# A helical minibinder on the surface of a MarR family regulator

The surface covered by the binder is formed from a helix bearing both hydrophobic and basic side chains, the loop leading into it, and a neighbouring loop and helix. It belongs to a bacterial transcriptional regulator of the MarR family. The structures and changes in binding described here are all computational predictions, and none has been measured.

Target sequence: MKHDEELTSLLVEFHEKFASWEHGVVRGKPLTLQQIHAMEILCAHGRLTMKDLAEKMGVTTGSLTVLVDRLEKKGIVERQPHESDRRSIRLGMTSKGEQLAAEHHDLHLSLTRELTAGLSTEETDQLINLLRKILPFF

Starting sequence of the 94-residue binder: SRYAAHNKALDELAGDLMMLMSGAEKRYIRKRELGINDPVMRAILIARFRNLIEKAEALYAELADDDEPEAREIRADVEELLRKARRALARVKQ

Here is the predicted structure of the unmutated complex.
């Protein structure tokens, strides 16, 4: 299929360029991409249990604990016991964490605006729709 | 901070471990529970966990004689990361 070959090539190129941009953004920062990803999820969803955060990140709770411990030591995230289930731990962003997440989010928005600057509103809406259709197949 | 590079390396190893445990290891273990053998992935996972453990051990060794409170804290965190990584390696080797 000519379409499949062309689309494959474009997806690989997009991934390589996006990854290069991401590495550049964090190169001089005291945070890793995975730490920032967790911070963004907490900002978007508020306080979450360890299980909920792990699910949204696509990781296991056992694998997440070291990352969360490091974020807590940095003053970015705080743990609290759940009110009704003491075995549940609620995670929330501190104001320091919210500031850092907002800064990173602004960089993502800037890139998005640059990438879509040549698109019409109709083309941007279609891109959103097409991505929503294919992302669930991962 | 005098330990900025050490903290960054530790944080990167922690992220690497998390992604490995949640991605390829999880898929491999799930397949194995269903009776599906994947010896190529098993070998890849063993190599990936061994490389991660080696890097964590090297980081620990860089700070082994450093008694500053921050160095001791980094070593303790590396020890916890090693415990998880070694347990994950053992699960893959089963």
């Amino acid at each position: 299929m000519k379409h499949d070959e062309e689309l494959t090539s474009l997806l690989v190129e997009f991934h390589e360029k996006f990854a290069s941009w991401e590495h550049g953004v964090v190169r001089g920062k005291p945070l890793t991409l995975q730490q920032i990803h967790a911070m963004e999820i907490l900002c978007a969803h508020g306080r979450l249990t360890m299980k909920d955060l792990a699910e949204k990140m696509g990781v296991t709770t056992g694998s997440l604990t070291v990352l969360v411990d490091r974020l807590e030591k940095k003053g970015i995230v705080e743990r609290q016991p759940h009110e009704s289930d003491r075995r549940s731990i609620r995670l929330g962003m501190t104001s320091k964490g919210e500031q850092l997440a907002a800064e990173h989010h602004d960089l993502h928005l800037s890139l998005t605006r640059e990438l879509t600057a040549g698109l019409s509103t109709e083309e941007t809406d279609q891109l959103i729709n097409l991505l929503r259709k294919i992302l669930p197949f991962f | 901070s005098r330990y900025a590079a050490h903290n960054k390396a530790l944080d990167e190893l922690a992220g690497d471990l998390m992604m490995l445990m949640s991605g390829a290891e999880k898929r491999y273990i799930r397949k194995r529970e269903l009776g599906i053998n994947d010896p190529v992935m098993r070998a890849i996972l063993i190599a990936r966990f061994r490389n991660l453990i080696e890097k964590a051990e090297a980081l620990y060794a860089e700070l082994a004689d450093d008694d500053e409170p921050e160095a001791r804290e980094i070593r303790a965190d590396v020890e916890e990361l090693l415990r998880k990584a070694r347990r994950a390696l053992a699960r893959v080797k089963q």

The binder meets this surface with its first and third helices. On the first, Met18 lies in a largely hydrophobic pocket and Asp11 faces the target's Arg70 and Lys74. On the third, Asp77 pairs with the target's Arg70 and Lys73, while Lys84 reaches its Gly62, Thr65 and Val66. All substitutions are in the binder. Each mutant is made from, and compared with, the parent sequence, meaning the best design up to that point.

## The hydrophobic pocket and the basic patch

The mutant combining M18Q, E73R and D77N ranks far lower than the parent sequence. It cannot be placed on the target with confidence, so only the original contacts are informative. Met18 packs against the target's Gln34, Met57, Val59, Ser63, Leu64 and Leu67, and glutamine would bring a polar amide into these mostly nonpolar surroundings. D77N removes the charge behind the salt bridges to Arg70 and Lys73, while E73R puts a positive charge near that same target lysine. Any of these changes could contribute.

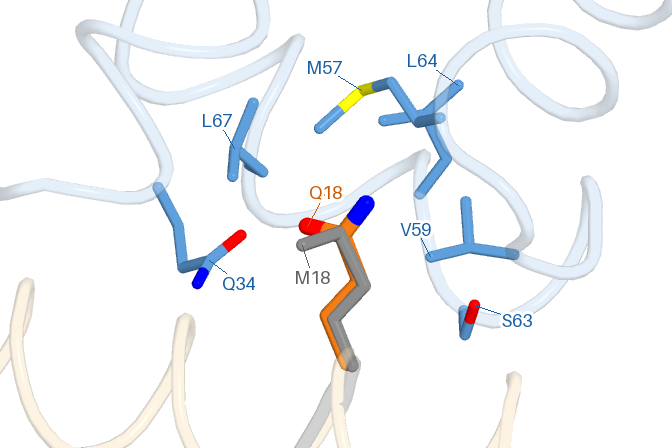
M18Q laid onto the parent's pose among target Gln34, Met57, Val59, Ser63, Leu64 and Leu67, with the old side chain gray, the new one orange and the target's residues blue. In every panel, a dashed line is a polar contact in that particular model; some don't hold up in repeat predictions, and the text doesn't count them.

With D11S, M19N and E73W, the design is expected to be a much weaker binder, and no reliable pose emerges. In the parent, Asp11 hydrogen-bonds to the target's Gln35 and forms salt bridges with Arg70 and Lys74, which a neutral serine cannot reproduce. Met19 rests on the target's Gln34, whereas Glu73 only grazes Lys73. Loss of the Asp11 charge is a plausible cause, though it is not isolated.

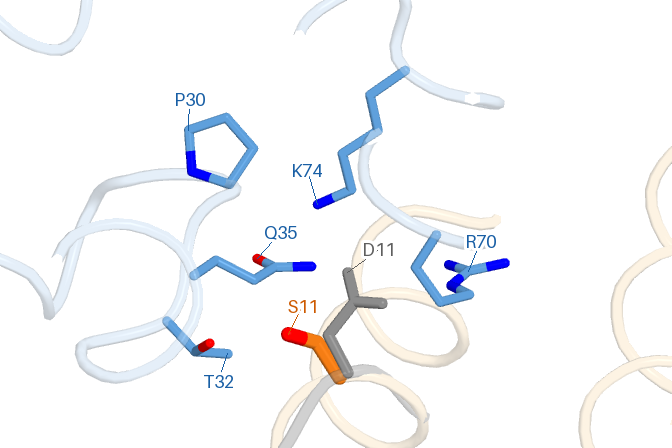
D11S laid onto the parent's pose, near target Thr32, Gln35, Arg70 and Lys74.

Pairing E12Y with M18Q gives a mutant that underperforms badly in silico. Its placement is uncertain, so it is unclear whether tyrosine could rest on the target's Thr32 as Glu12 does. The acidic residues of the third helix are intact this time, which strengthens the suspicion that the pocket tolerates glutamine poorly.

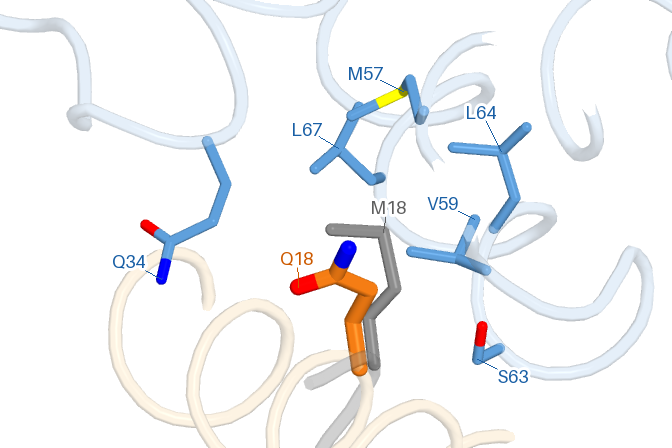
M18Q with target Gln34, Met57, Val59, Ser63, Leu64 and Leu67.

## Along the helix from Gly62 to Lys74

The N7H and K84E mutant ranks far lower and has no dependable bound structure. The binder's Asn7 normally hydrogen-bonds to the target's Arg70, while Lys84 hydrogen-bonds to Thr65 and the Gly62 backbone and packs on Val66. Histidine brings a bulkier ring to the first site, and glutamate cannot donate hydrogen bonds as lysine does at the second.

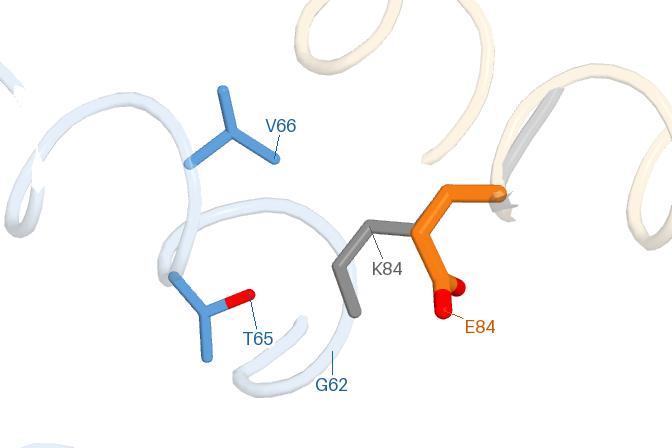
K84E laid onto the parent's pose, beside target Gly62, Thr65 and Val66.

N7D together with L10A is expected to make a weaker binder. Asp7 forms salt bridges with the target's Arg70 and Lys74, with a backbone hydrogen bond to Arg70, and the binder's Leu81 gains packing on Val66. Ala10, however, hardly reaches the Arg70 side chain on which Leu10 lay. The lost packing may outweigh the new charge pairs, or Asp7 may compete with Asp11 for the same partners.

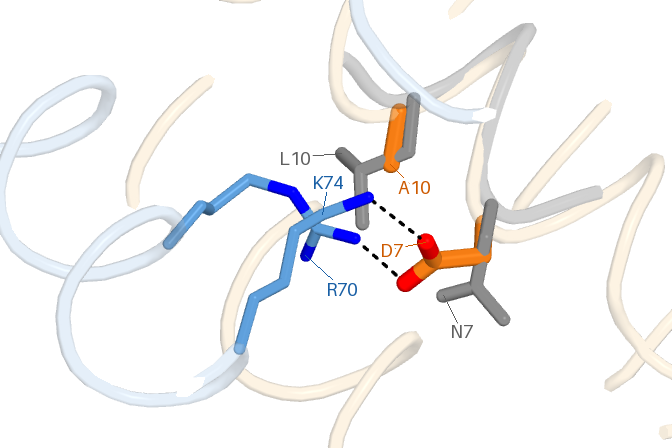
N7D and L10A beside target Arg70 and Lys74.

Combining D11N and K84M produces a mutant that ranks much lower, with no trustworthy pose. Asparagine keeps the shape of Asp11 but lacks the charge that complements the target's Arg70 and Lys74. Methionine keeps much of the length of Lys84 but lacks the amino group for hydrogen bonding to Gly62 and Thr65. Shape alone appears insufficient at one or both sites.

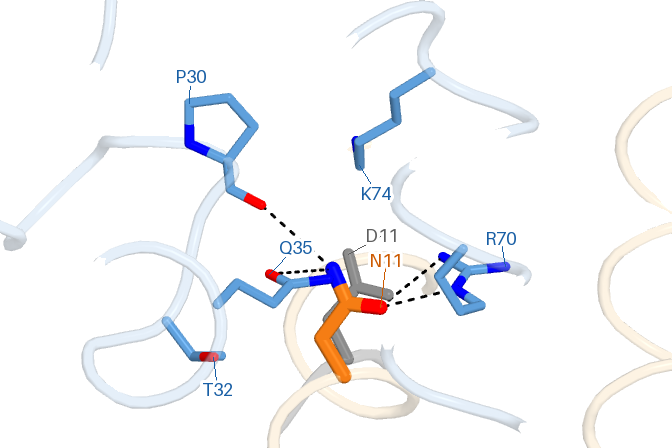
D11N near target Thr32, Gln35, Arg70 and Lys74.

The mutant carrying N7S and E80K outperforms the parent sequence in silico. Ser7 preserves the hydrogen bond to the target's Arg70 with a smaller side chain. Glu80 only brushed Val66, whereas Lys80 packs against it and forms a salt bridge with the target's Asp69. This charge complementarity is the likelier explanation, although the substitutions are not tested separately. Both are carried forward.

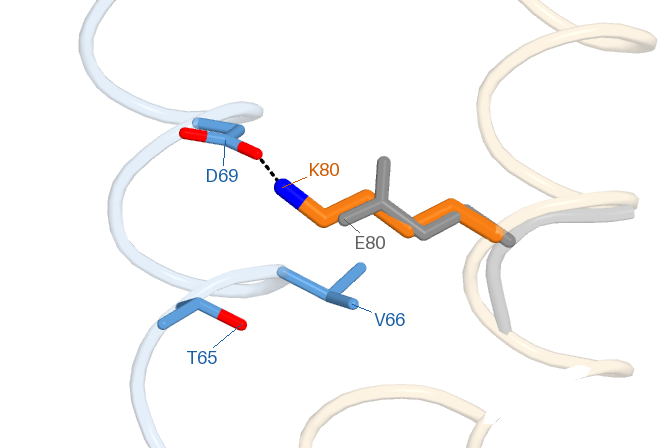
E80K beside target Thr65, Val66 and Asp69.

D11V with L81A is expected to give a far weaker binder, and the complex is not confidently modelled. The binder's Leu81 makes only glancing contact with the target's Val66, though it may also support the fold. Valine at position 11 offers neither a hydrogen bond to Gln35 nor a countercharge for Arg70 and Lys74, again suggesting a need for aspartate.

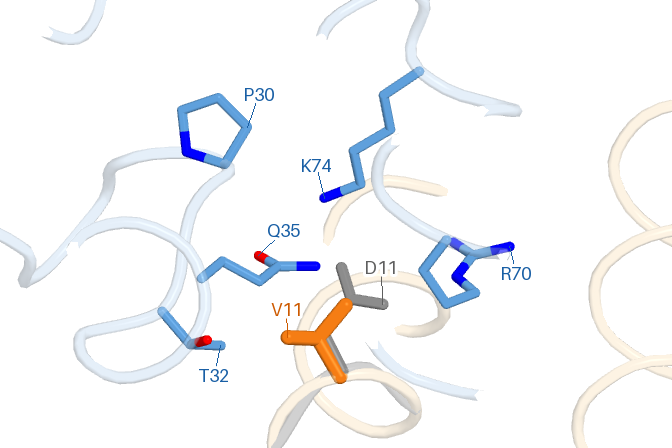
D11V laid onto the parent's pose, near target Thr32, Gln35, Arg70 and Lys74.

The I74V and K84N mutant ranks lower than the parent. The binder's Ile74 was only marginally in touch with the target's Arg70, and valine makes no lasting contact. Asn84 barely reaches Gly62, Thr65 and Val66, losing the hydrogen bonds and packing of lysine. Taken with the glutamate and methionine mutants, this suggests that position 84 needs both length and a hydrogen-bond donor.

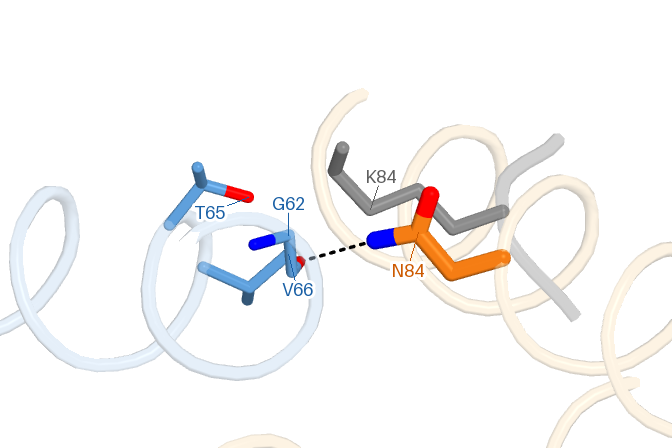
K84N beside target Gly62, Thr65 and Val66.

## The Gly58 to Thr60 loop and the adjoining pocket

With L10I and S22G, the design is expected to be a stronger binder. Ile10 packs on the target's Arg70 as leucine did. Gly22 gives up the packing of serine on Val59 and its hydrogen bonds to Ser63 and the Thr60 backbone, and only skims the loop. Elsewhere, the binder's Ala14 gains packing on Leu67, while Lys84 loses its hydrogen bond to Thr65. Removing a side chain may let the first helix settle differently, but the contacts do not clearly explain the gain. Both substitutions enter the parent sequence.

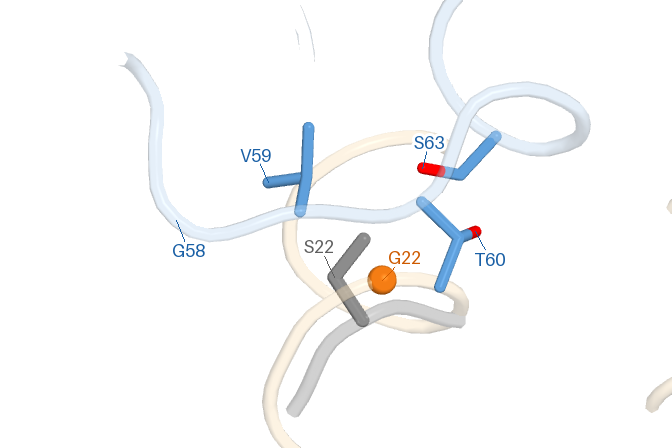
S22G beside target Gly58, Val59, Thr60 and Ser63.

K26R and R87G leave the ranking essentially unchanged. The binder's Arg26 retains the packing of lysine on the target's Thr60 and adds a hydrogen bond to the Gly58 backbone, with no evident benefit. Position 87 has no persistent target contact in either form. Neither substitution is kept.

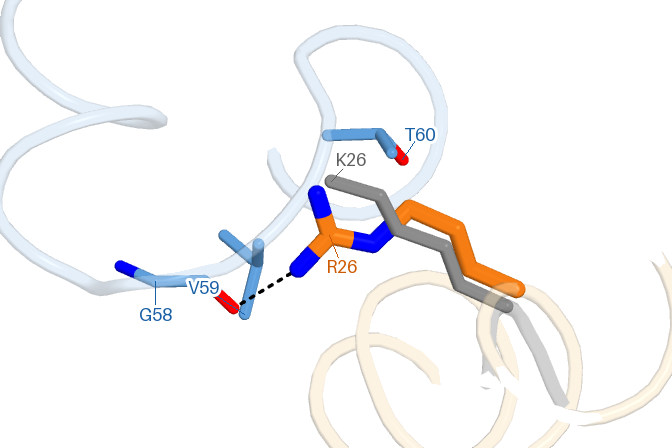
K26R beside target Gly58, Val59 and Thr60.

The triple mutant S7Q, D11Y and M18H underperforms severely in silico and cannot be positioned reliably. Glutamine lengthens the side chain that hydrogen-bonds to the target's Arg70, and tyrosine removes the charge facing Arg70 and Lys74. Histidine replaces the flexible pocket methionine with a rigid, polar ring. Their separate effects cannot be resolved.

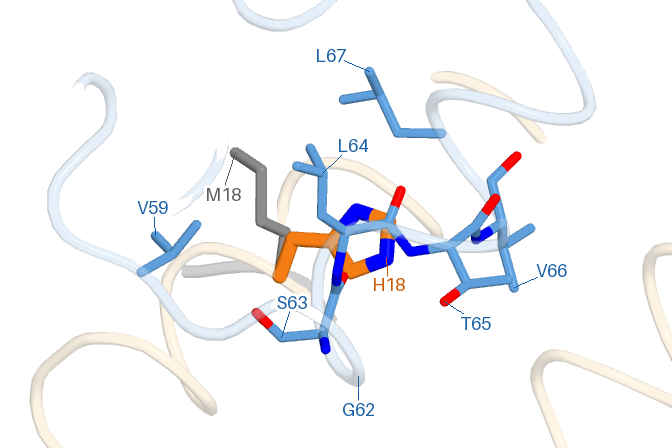
M18H laid onto the parent's pose, near target Val59, Ser63, Leu64 and Leu67.

When S7Q accompanies M18S, the mutant ranks far lower, again without a credible pose. Asp11 is intact here, so the cause lies in the longer side chain near the target's Arg70, the small one in the pocket, or both. Serine would leave much of the space among Met57, Val59, Leu64 and Leu67 empty. Like glutamine and histidine, it probably cannot supply the nonpolar packing of methionine.

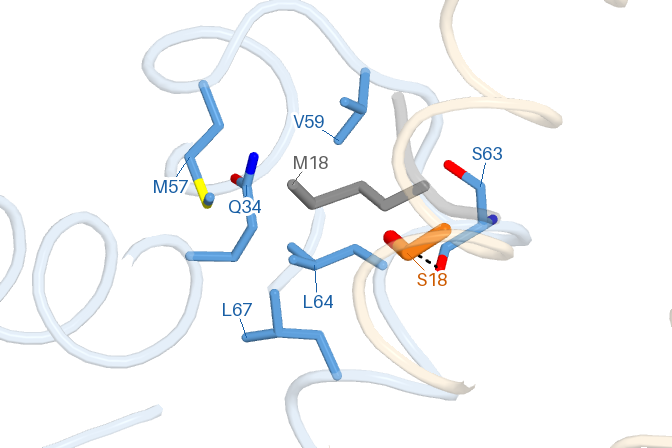
M18S with target Gln34, Met57, Val59, Ser63, Leu64 and Leu67.

A mutant with A9I, K26R and A76D performs on a par with the parent in silico. Binder positions 9 and 76 make no sustained contact with the target before or after substitution. Arg26 again hydrogen-bonds to the Gly58 backbone, this time without packing on Thr60. That bond seems to add little, and the parent sequence is retained.

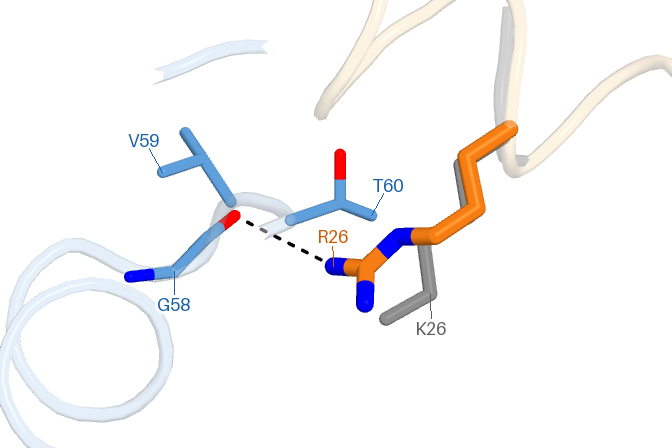
K26R near target Gly58, Val59 and Thr60.

S7D, G22D and A24S together are expected to make a much weaker binder. Asp7 exchanges the serine hydrogen bond for salt bridges with the target's Arg70 and Lys74. Asp22 packs on Val59 and Thr60 and hydrogen-bonds to Thr60 and Ser63, while position 24 stays off the interface. Meanwhile, packing is lost between the binder's Ala14 and Leu67, Met18 and Met57, and Lys26 and Thr60. The new polar contacts may hold the helix in a position that fits the pocket less well.

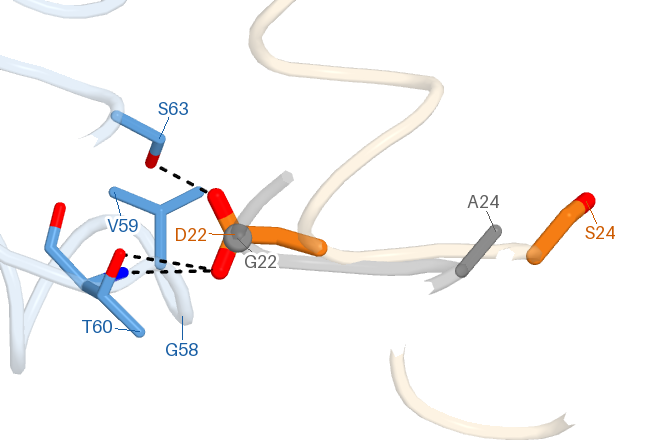
G22D and A24S with target Gly58, Val59, Thr60 and Ser63.

## The surface around Thr32 and Gln34

The mutant bearing K8L, E12D and G15D ranks far lower. The binder's Lys8 hydrogen-bonds to the backbone of the target's Val26 and Lys29 and packs on Leu31 and Thr32, all of which leucine forfeits. The shorter Asp12 scarcely reaches Thr32. Where Gly15 only grazed Gln34 and Leu67, Asp15 hydrogen-bonds to Thr32 and packs on Thr32 and Gln34.

The rest of the interface also shifts. The binder's Met18, Glu73 and Lys84 gain polar contacts with Ser63, Lys73 and Thr65 respectively, but Asp11 and Asp77 no longer pack on Arg70, nor Ala14 on Leu67. Both the missing lysine and the added bulk at position 15 could be responsible.

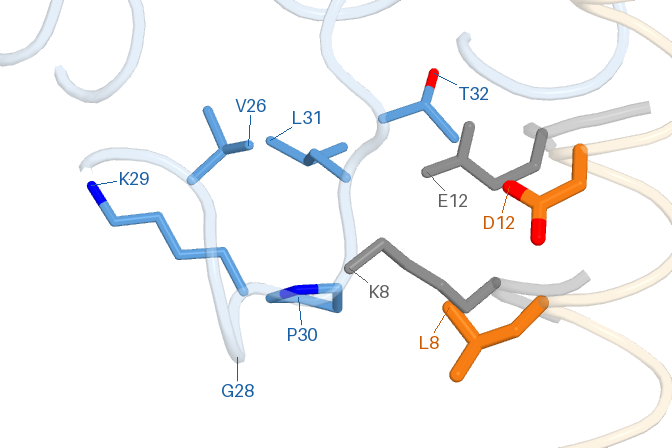
K8L and E12D beside target Val26, Lys29, Leu31 and Thr32.

Introducing M19L, R30A and M41A yields a mutant that ranks higher. Leu19 packs on the target's Gln34 just as methionine did, and binder positions 30 and 41 remain away from the interface, so the contacts offer no explanation. The less flexible leucine, or the helix-favouring alanines, might help to hold the binder in shape. All three substitutions are carried forward.

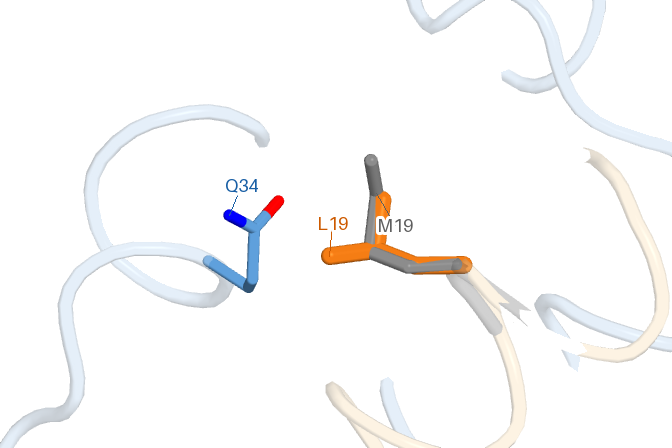
M19L beside target Gln34.

The L19M, G22T and K80D mutant underperforms its parent in silico. Met19 still rests on the target's Gln34, and Thr22 packs on Val59 and hydrogen-bonds to the Thr60 backbone. Asp80, however, replaces the salt bridge to Asp69 with a nearby like charge and no longer packs on Val66. The binder's Asp11, Ala14 and Leu17 gain packing on Lys74, Arg70 and Val66 respectively, but Ser7 loses its bond to Arg70, Lys8 its packing on Thr32, and Ala14 its packing on Val66. Repulsion at position 80 is a plausible cause, and bulk at position 22 may add to it.

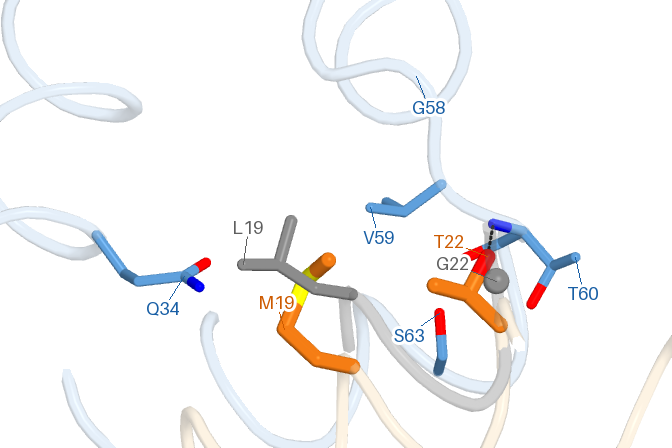
G22T and L19M with target Gln34, Gly58, Val59, Thr60 and Ser63.

## Requirements of the target surface

The best design carries N7S, L10I, M19L, S22G, R30A, M41A and E80K. It ranks far higher than the starting sequence, and its interface is predicted with confidence.

Final sequence: SRYAAHSKAIDELAGDLMLLMGGAEKRYIAKRELGINDPVARAILIARFRNLIEKAEALYAELADDDEPEAREIRADVEKLLRKARRALARVKQ

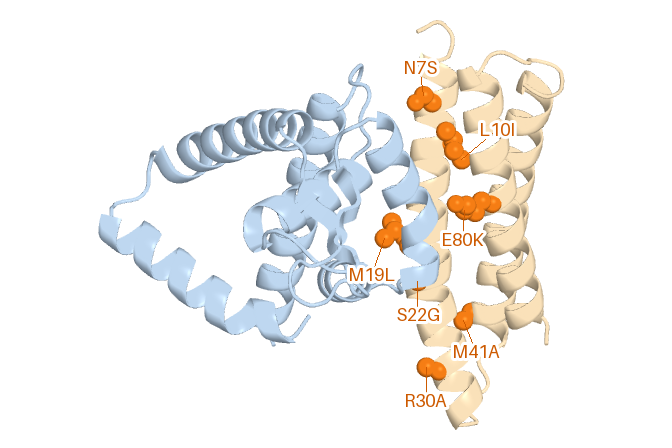
The whole final complex, with the target pale blue, the binder pale orange and the side chains that differ from the start as orange spheres.

Because the substitutions were always made in combination, the preferences of individual positions are inferences. The predictions favour a long, flexible, nonpolar side chain at binder position 18, where methionine fills the pocket lined by the target's Met57, Val59, Leu64 and Leu67. They also favour charges that follow the target helix: Asp11 and Asp77 against the basic patch of Arg70, Lys73 and Lys74, and Lys80 against Asp69. Lysines at positions 8 and 84 appear suited to the edges, where their length lets them hydrogen-bond to the target backbone.

Around these anchors, the predictions favour a small, neutral hydrogen-bonding residue at position 7, aliphatic side chains at 10 and 19 to rest on Arg70 and Gln34, and glycine at 15 and 22, where the first helix passes close to the target. They argue against polar residues in the pocket, loss of the charge at position 11, an acid facing Asp69, and extra aspartates at 7, 15 or 22, whose new contacts repeatedly come with lost packing and weaker predicted binding.